# Designing a minibinder against a DUF416 domain-containing protein

The target is a DUF416 domain-containing protein from Actinomycetes.

Target sequence: MVSIESAIREFSDSASSGQMRIFVASCTERMAQLFTGLVGSDAARSQDVDTAIRCLDLLWQSQPQISWSEIAEIISSFPELAGDEEPPGLLAYAYDAAATLYYAAKYGENGNVSDVISCSNHALNSAEYISEELDDGVDRYEIELRNQESDIASLLRTSSPYDREFVQALRGRAREISRTRLAELIAV

Starting binder: MTEEEVLDFFKSKGMSNSFLEEVEDFFEDNPDVDDVDDFIEEFPESDANPYIPIPEEIEEELKNL

Every structure and binding outcome described here is computed rather than measured.

## The binder's helix 3 and contact loops

Under V36A+E45T, the interface is predicted to become weaker. Binder Val36 and Glu45, both in helix 3, make no steady target contact, yet the candidate has no reliable binding pose. The contacts do not explain this. The starting binder remains the working design, on which each candidate is built until one improves on it.

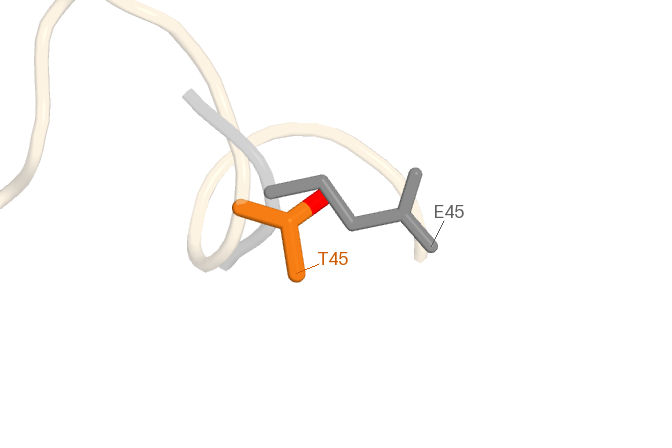
E45T laid onto the earlier pose, with the old side chain gray and the new one orange; target residues, blue in close-ups, are too distant to draw. Throughout, dashed lines are the polar contacts of just the one model drawn; the text counts only contacts that most of the models share.

In silico, N49Y+I52A should lower affinity. In the binder's loop, Asn49 hydrogen-bonds to target Gln33 and rests against Arg175, while binder Ile52 meets target Val49 and Ile53. The candidate cannot be placed with confidence. Alanine may leave that hydrophobic patch uncovered, but the bulky tyrosine could also be responsible.

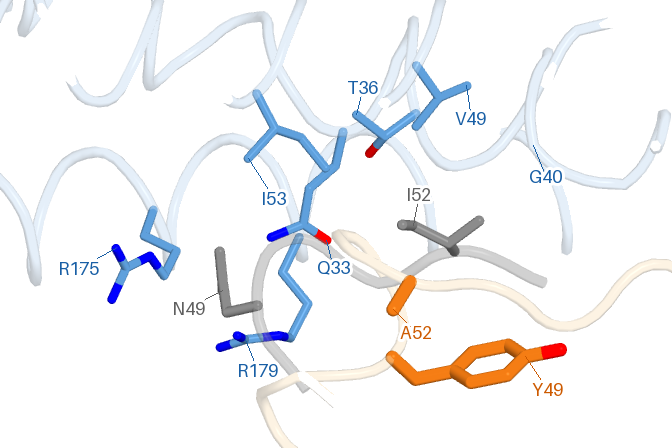
N49Y+I52A with target Gln33, Thr36, Val49, Ile53 and Arg175.

G14N+P53T against the working design: the predicted advantage goes to the working design. Binder Gly14 only grazes target Ser46, whereas binder Pro53 lies against target Gly37, Gly40 and Ser41. No clear pose survives. Glycine permits unusual backbone angles and proline restricts them, so either swap could reshape its loop.

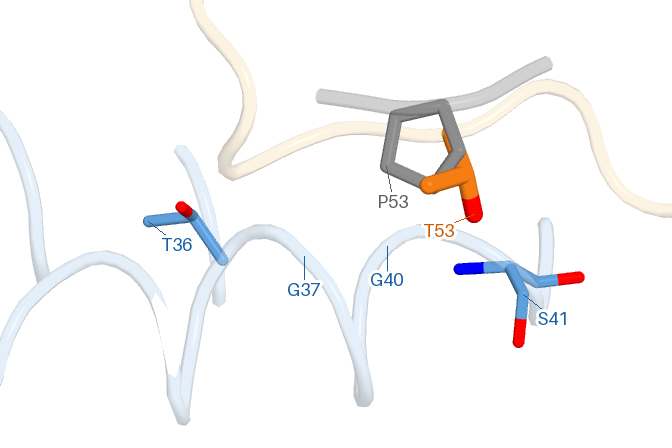
P53T laid onto the earlier pose, with target Thr36, Gly37, Gly40 and Ser41.

If the binder takes on I52Y+P55F, its predicted engagement is impaired. Binder Ile52 touches target Val49 and Ile53, and binder Pro55 touches target Ser41 and Ala43. With aromatic rings at both loop positions the pose becomes uncertain, perhaps because they need more room.

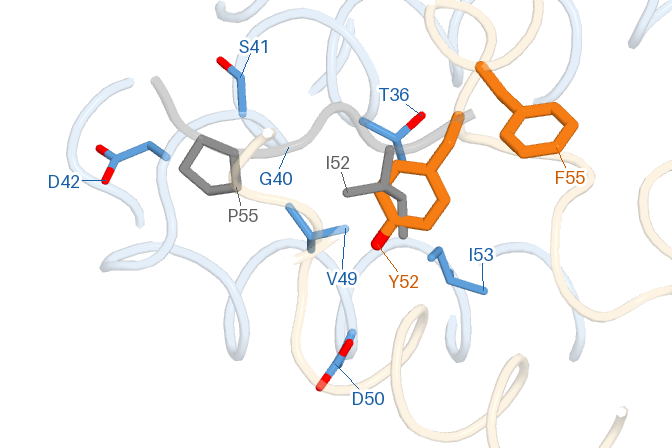
I52Y+P55F with target Thr36, Gly40, Ser41, Val49 and Ile53.

The binder is altered by S16T+Y51Q, and its modelled grip loosens. Binder Ser16 sits against target Ser46 and Asp50, with a backbone hydrogen bond to the former; binder Tyr51 has one to target Thr36. The candidate finds no dependable pose. Threonine's extra branch or the missing ring could unsettle these loops.

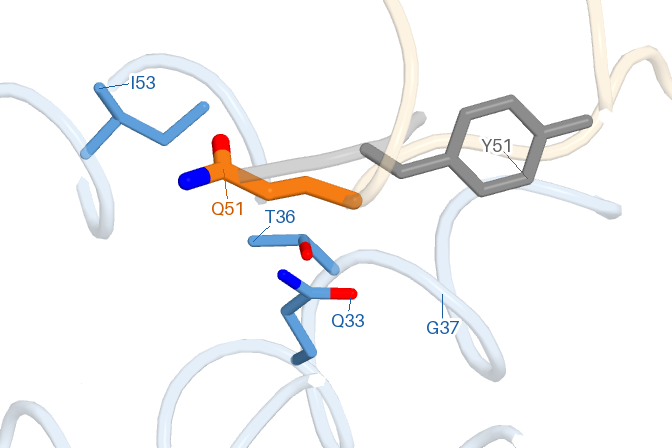
Y51Q laid onto the earlier pose, with target Gln33, Thr36, Gly37 and Ile53.

Under M15N+N49E, the interface is expected to weaken. Binder Met15, in a loop, brushes target Ala43 and Ser46, and binder Asn49 bonds to target Gln33. Glutamate could in principle pair with target Arg175, but no trustworthy pose emerges to support that idea.

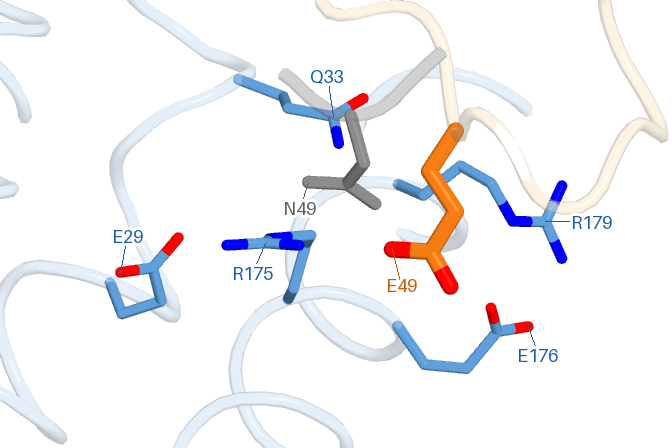
N49E with target Glu29, Gln33, Arg175, Glu176 and Arg179.

In silico, Y51F+P55K should reduce affinity. Binder Tyr51, with its backbone hydrogen bond to target Thr36, loses its hydroxyl, and a flexible, charged lysine replaces the proline beside target Ser41 and Ala43. The binding mode is left unresolved, and either swap could be the cause.

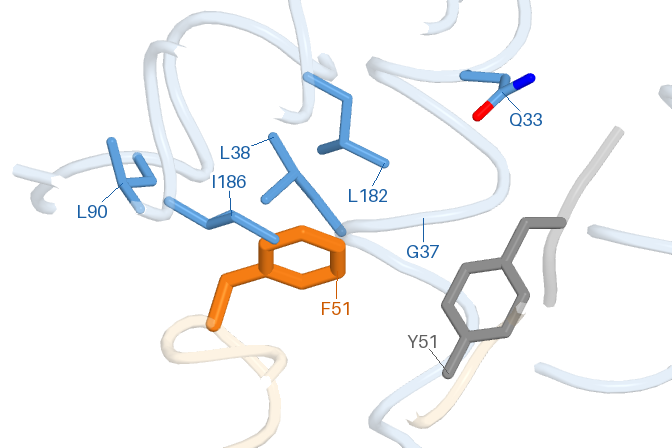
Y51F laid onto the earlier pose, with target Gln33, Gly37, Leu38 and Leu182.

Between Y51F+I52Y and the working design, predicted binding favors the working design. Neither the bond to target Thr36 nor the packing against target Val49 and Ile53 can be confirmed in the poorly defined complex. Both smaller and larger replacements for binder Ile52 have now fared worse, though never alone.

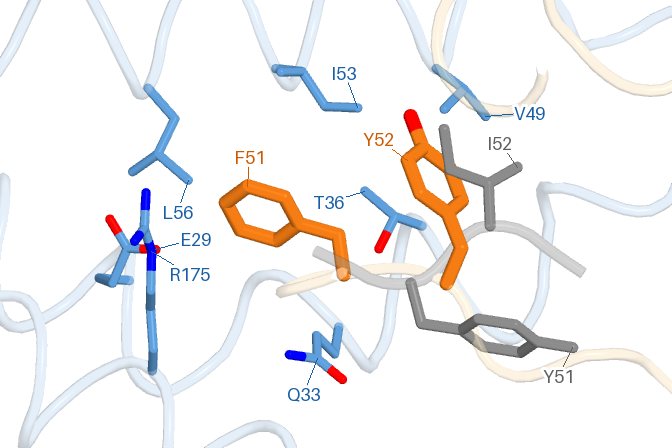
Y51F+I52Y with target Glu29, Thr36, Val49, Ile53 and Arg175.

## The binder's Gly14–Met15 loop and helices

If the binder takes on G14S+M15N, its engagement is expected to suffer. Both original residues skim target Ser46, and binder Met15 also reaches target Ala43. Such light contacts hardly explain why the pose becomes unreliable; a change in loop shape might.

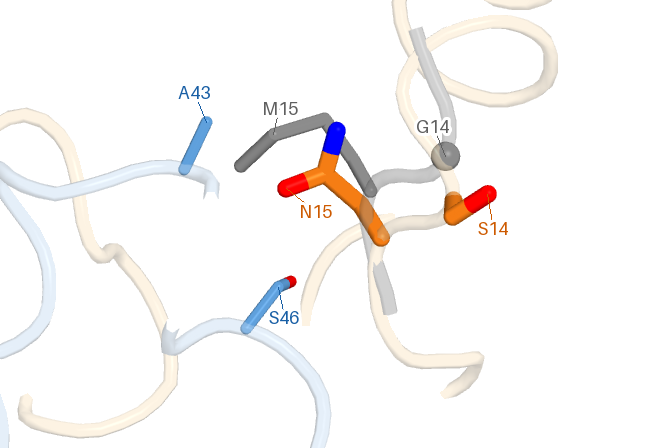
G14S+M15N laid onto the earlier pose, with target Ala43 and Ser46.

Altering the binder by M15I+I58V loosens its predicted grip. Binder Met15 lies at the edge of the interface, and Ile58 in helix 4 leans on target Ala43. Both swaps stay hydrophobic, yet no convincing pose remains, suggesting that shape matters at one or both positions.

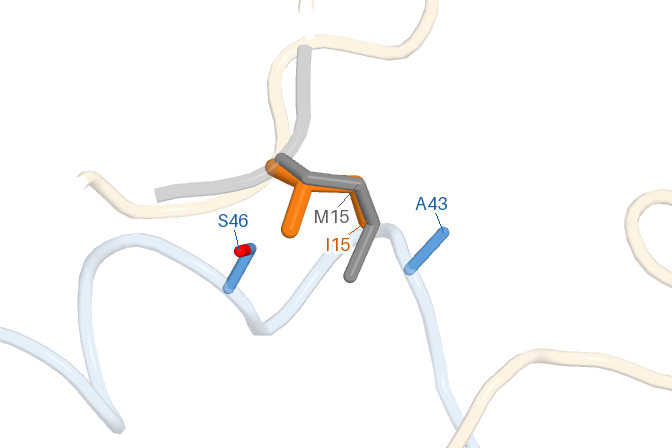
M15I laid onto the earlier pose, with target Ala43 and Ser46.

Under E22M+P44S, the interface is predicted to become much stronger, and this candidate becomes the working design. Neither binder position, 22 in helix 2 or 44 in helix 3, steadily touches the target before or after, but the pose shifts. Binder Asn17 gains a backbone hydrogen bond to target Asp50, while binder Pro50 gains one to target Gln33 and settles against Arg175. Binder Ser16 gives up its backbone bond to target Ser46 and its packing against Asp50, and binder Asn49 loses its bond to target Gln33.

The benefit is presumably indirect. Methionine suits helices and removing proline frees the backbone, either of which might change how the loops are presented.

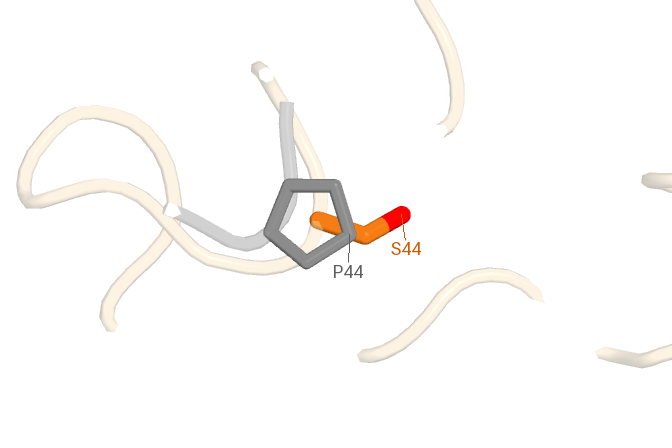
P44S with the old binder laid onto the new pose and no target residue near enough to draw.

In silico, S18R+P50W should lower affinity sharply. Binder Ser18 in helix 2 hydrogen-bonds to target Asp50 through both backbone and side chain and touches Ile53, while binder Pro50 holds the loop against target Gln33 and Arg175. The candidate has no settled pose. Although arginine complements aspartate in charge, either large newcomer may crowd a site that suits a compact residue.

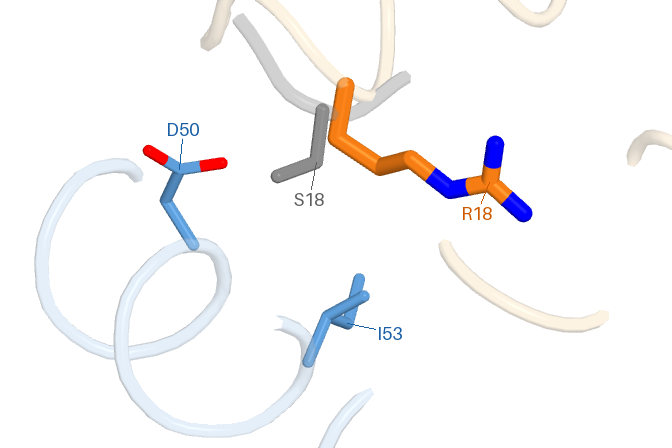
S18R with target Asp50 and Ile53.

## Around binder positions 49 to 59

N49G+Y51W against the working design: a large predicted advantage to the working design. Binder Asn49 now only grazes target Gln33, but binder Tyr51 is deeply engaged. It hydrogen-bonds to target Glu29, Arg171 and Arg175, nestles against Glu29, Ala32, Thr36, Ile53 and Leu56, and makes backbone bonds with Thr36 and Gly37. The candidate cannot be placed reliably. Tryptophan may not fit this pocket, and glycine may slacken the loop.

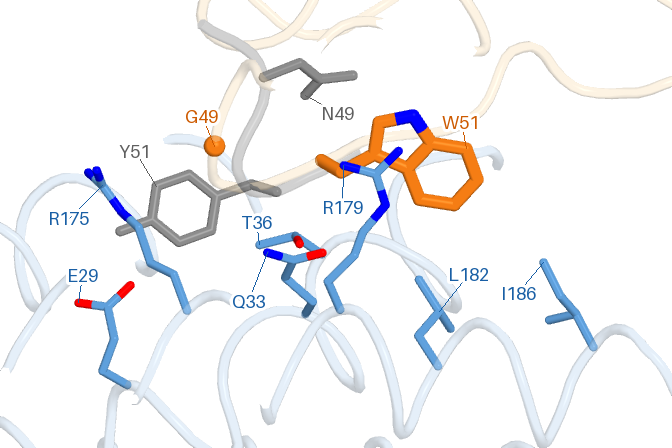
N49G+Y51W with target Glu29, Gln33, Thr36, Arg175 and Leu182.

If the binder takes on K13R+Y51F, its modelled engagement is severely impaired. Binder Lys13 in helix 1 scarcely reaches target Ala43, and arginine keeps its charge. Phenylalanine keeps the ring but lacks the hydroxyl for bonding to target Glu29, Arg171 and Arg175. That is the likelier reason the pose becomes uncertain, though the swap is not tested alone.

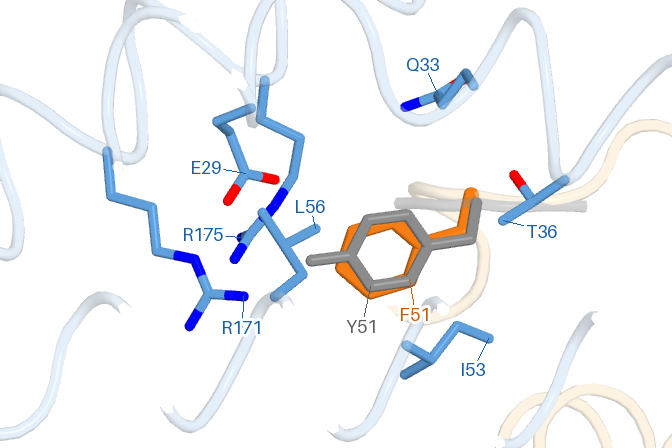
Y51F with target Glu29, Thr36, Ile53, Leu56, Arg171 and Arg175.

The binder is altered by I58L+E59Q, and its predicted grip tightens; both swaps join the working design. Neither helix 4 position has a steady target contact before or after. Elsewhere, binder Met15 comes to rest on target Ser41, and binder Ser16 loses a hydrogen bond to target Asp50. Altered internal packing or the removal of a negative charge might help, but the contacts give no direct explanation.

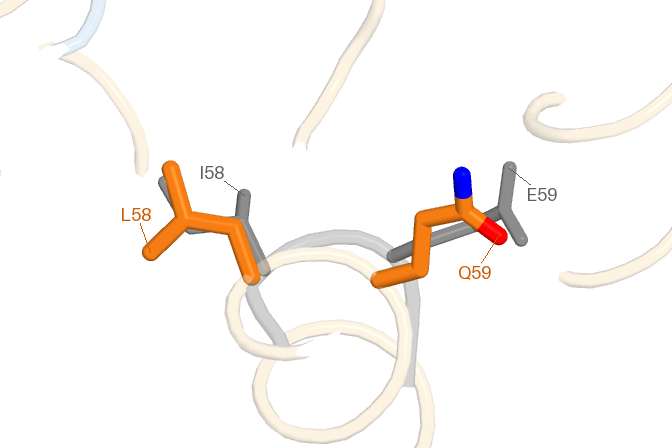
I58L+E59Q, with no target residue close enough to show.

Under N17S+Y51W, the computed interface becomes much weaker. Serine at binder position 17 keeps the backbone bond to target Asp50. Tryptophan keeps the one to target Thr36 but lies against Leu182, giving up tyrosine's pocket packing and bonds to Glu29, Gly37, Arg171 and Arg175. Binder Pro53 picks up target Gly37, while binder Met15, Ser16 and Ser18 lose their packing against target Ser41, Val49 and Ile53, respectively. The larger ring appears unable to do tyrosine's job.

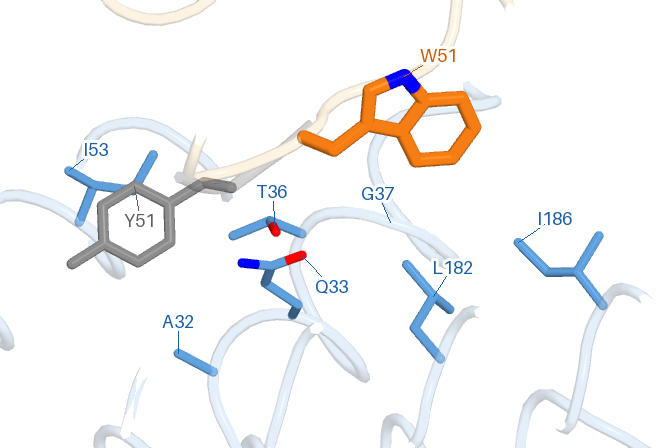
Y51W with target Ala32, Thr36, Gly37, Ile53 and Leu182.

In silico, K13S+Y51Q should greatly lower affinity. Binder Lys13 has only a glancing contact with target Ala43 to lose, whereas binder Tyr51 fills the pocket. No credible pose remains. Glutamine can form hydrogen bonds, but probably lacks the reach and flat surface needed here.

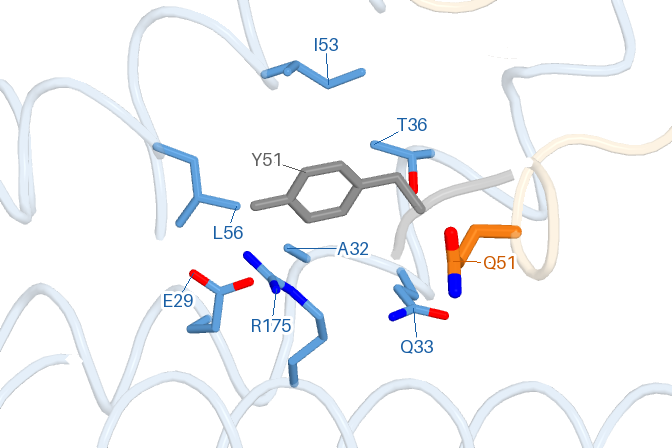
Y51Q with target Glu29, Ala32, Thr36, Ile53, Leu56 and Arg175.

Between E3P+Y51D and the working design, predicted binding strongly favors the working design. Binder Glu3 has no lasting target contact, though proline could disturb helix 1. Aspartate at binder position 51 might attract target Arg171 and Arg175, but it is short, has no ring and could repel Glu29. The candidate's pose is undetermined.

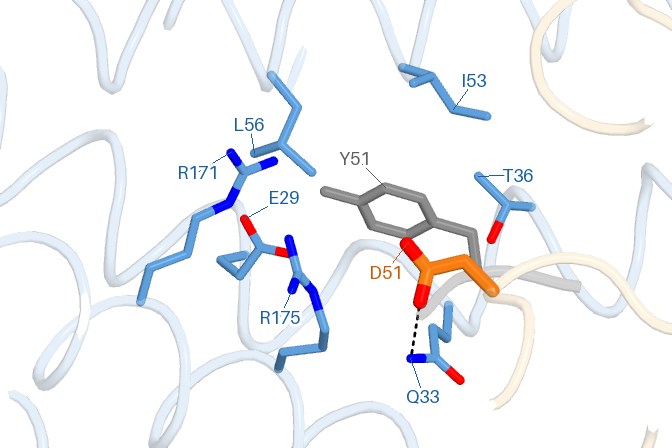
Y51D with target Glu29, Thr36, Ile53, Leu56, Arg171 and Arg175.

## The whole interface

The best design overall carries E22M+P44S+I58L+E59Q. Its interface is modelled with confidence, and it is predicted to bind far better than the starting binder.

Final sequence: MTEEEVLDFFKSKGMSNSFLEMVEDFFEDNPDVDDVDDFIEEFSESDANPYIPIPEELQEELKNL

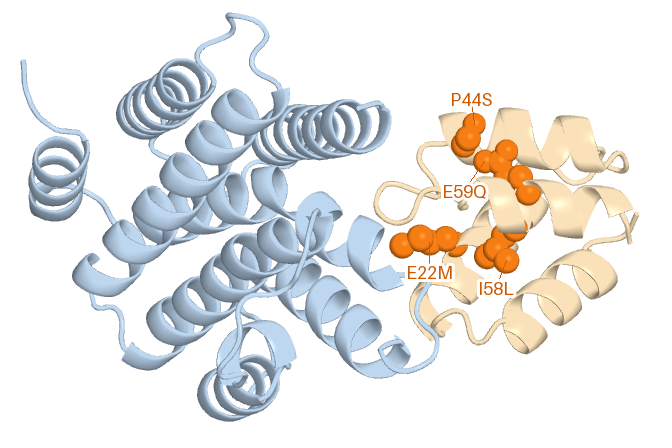
The final complex, with the target pale blue, the binder pale orange and the side chains changed by E22M+P44S+I58L+E59Q as orange spheres.

The predictions favor tyrosine at binder position 51, offering a ring to target Ala32, Thr36, Ile53 and Leu56 and a hydroxyl to Glu29, Arg171 and Arg175. A second anchor is the start of binder helix 2, where Asn17 and the small, polar Ser18 hydrogen-bond to target Asp50.

Around these anchors, the favored binder keeps compact or aliphatic loop residues. Its Pro50 meets target Gln33 and Arg175, its Ile52 meets Thr36 and Gly40, and its Pro53 meets Leu182. Its Met15 and Pro55 both touch target Ser41, and its Ser16 touches target Ser46 and Val49.

The predictions argue against replacing binder Tyr51, adding bulk around the anchors or removing the loop prolines, although swaps always come in pairs, so individual blame is inferred. Both predicted gains come from helix positions without steady target contact, which favors keeping the contact residues and tuning the scaffold that presents them.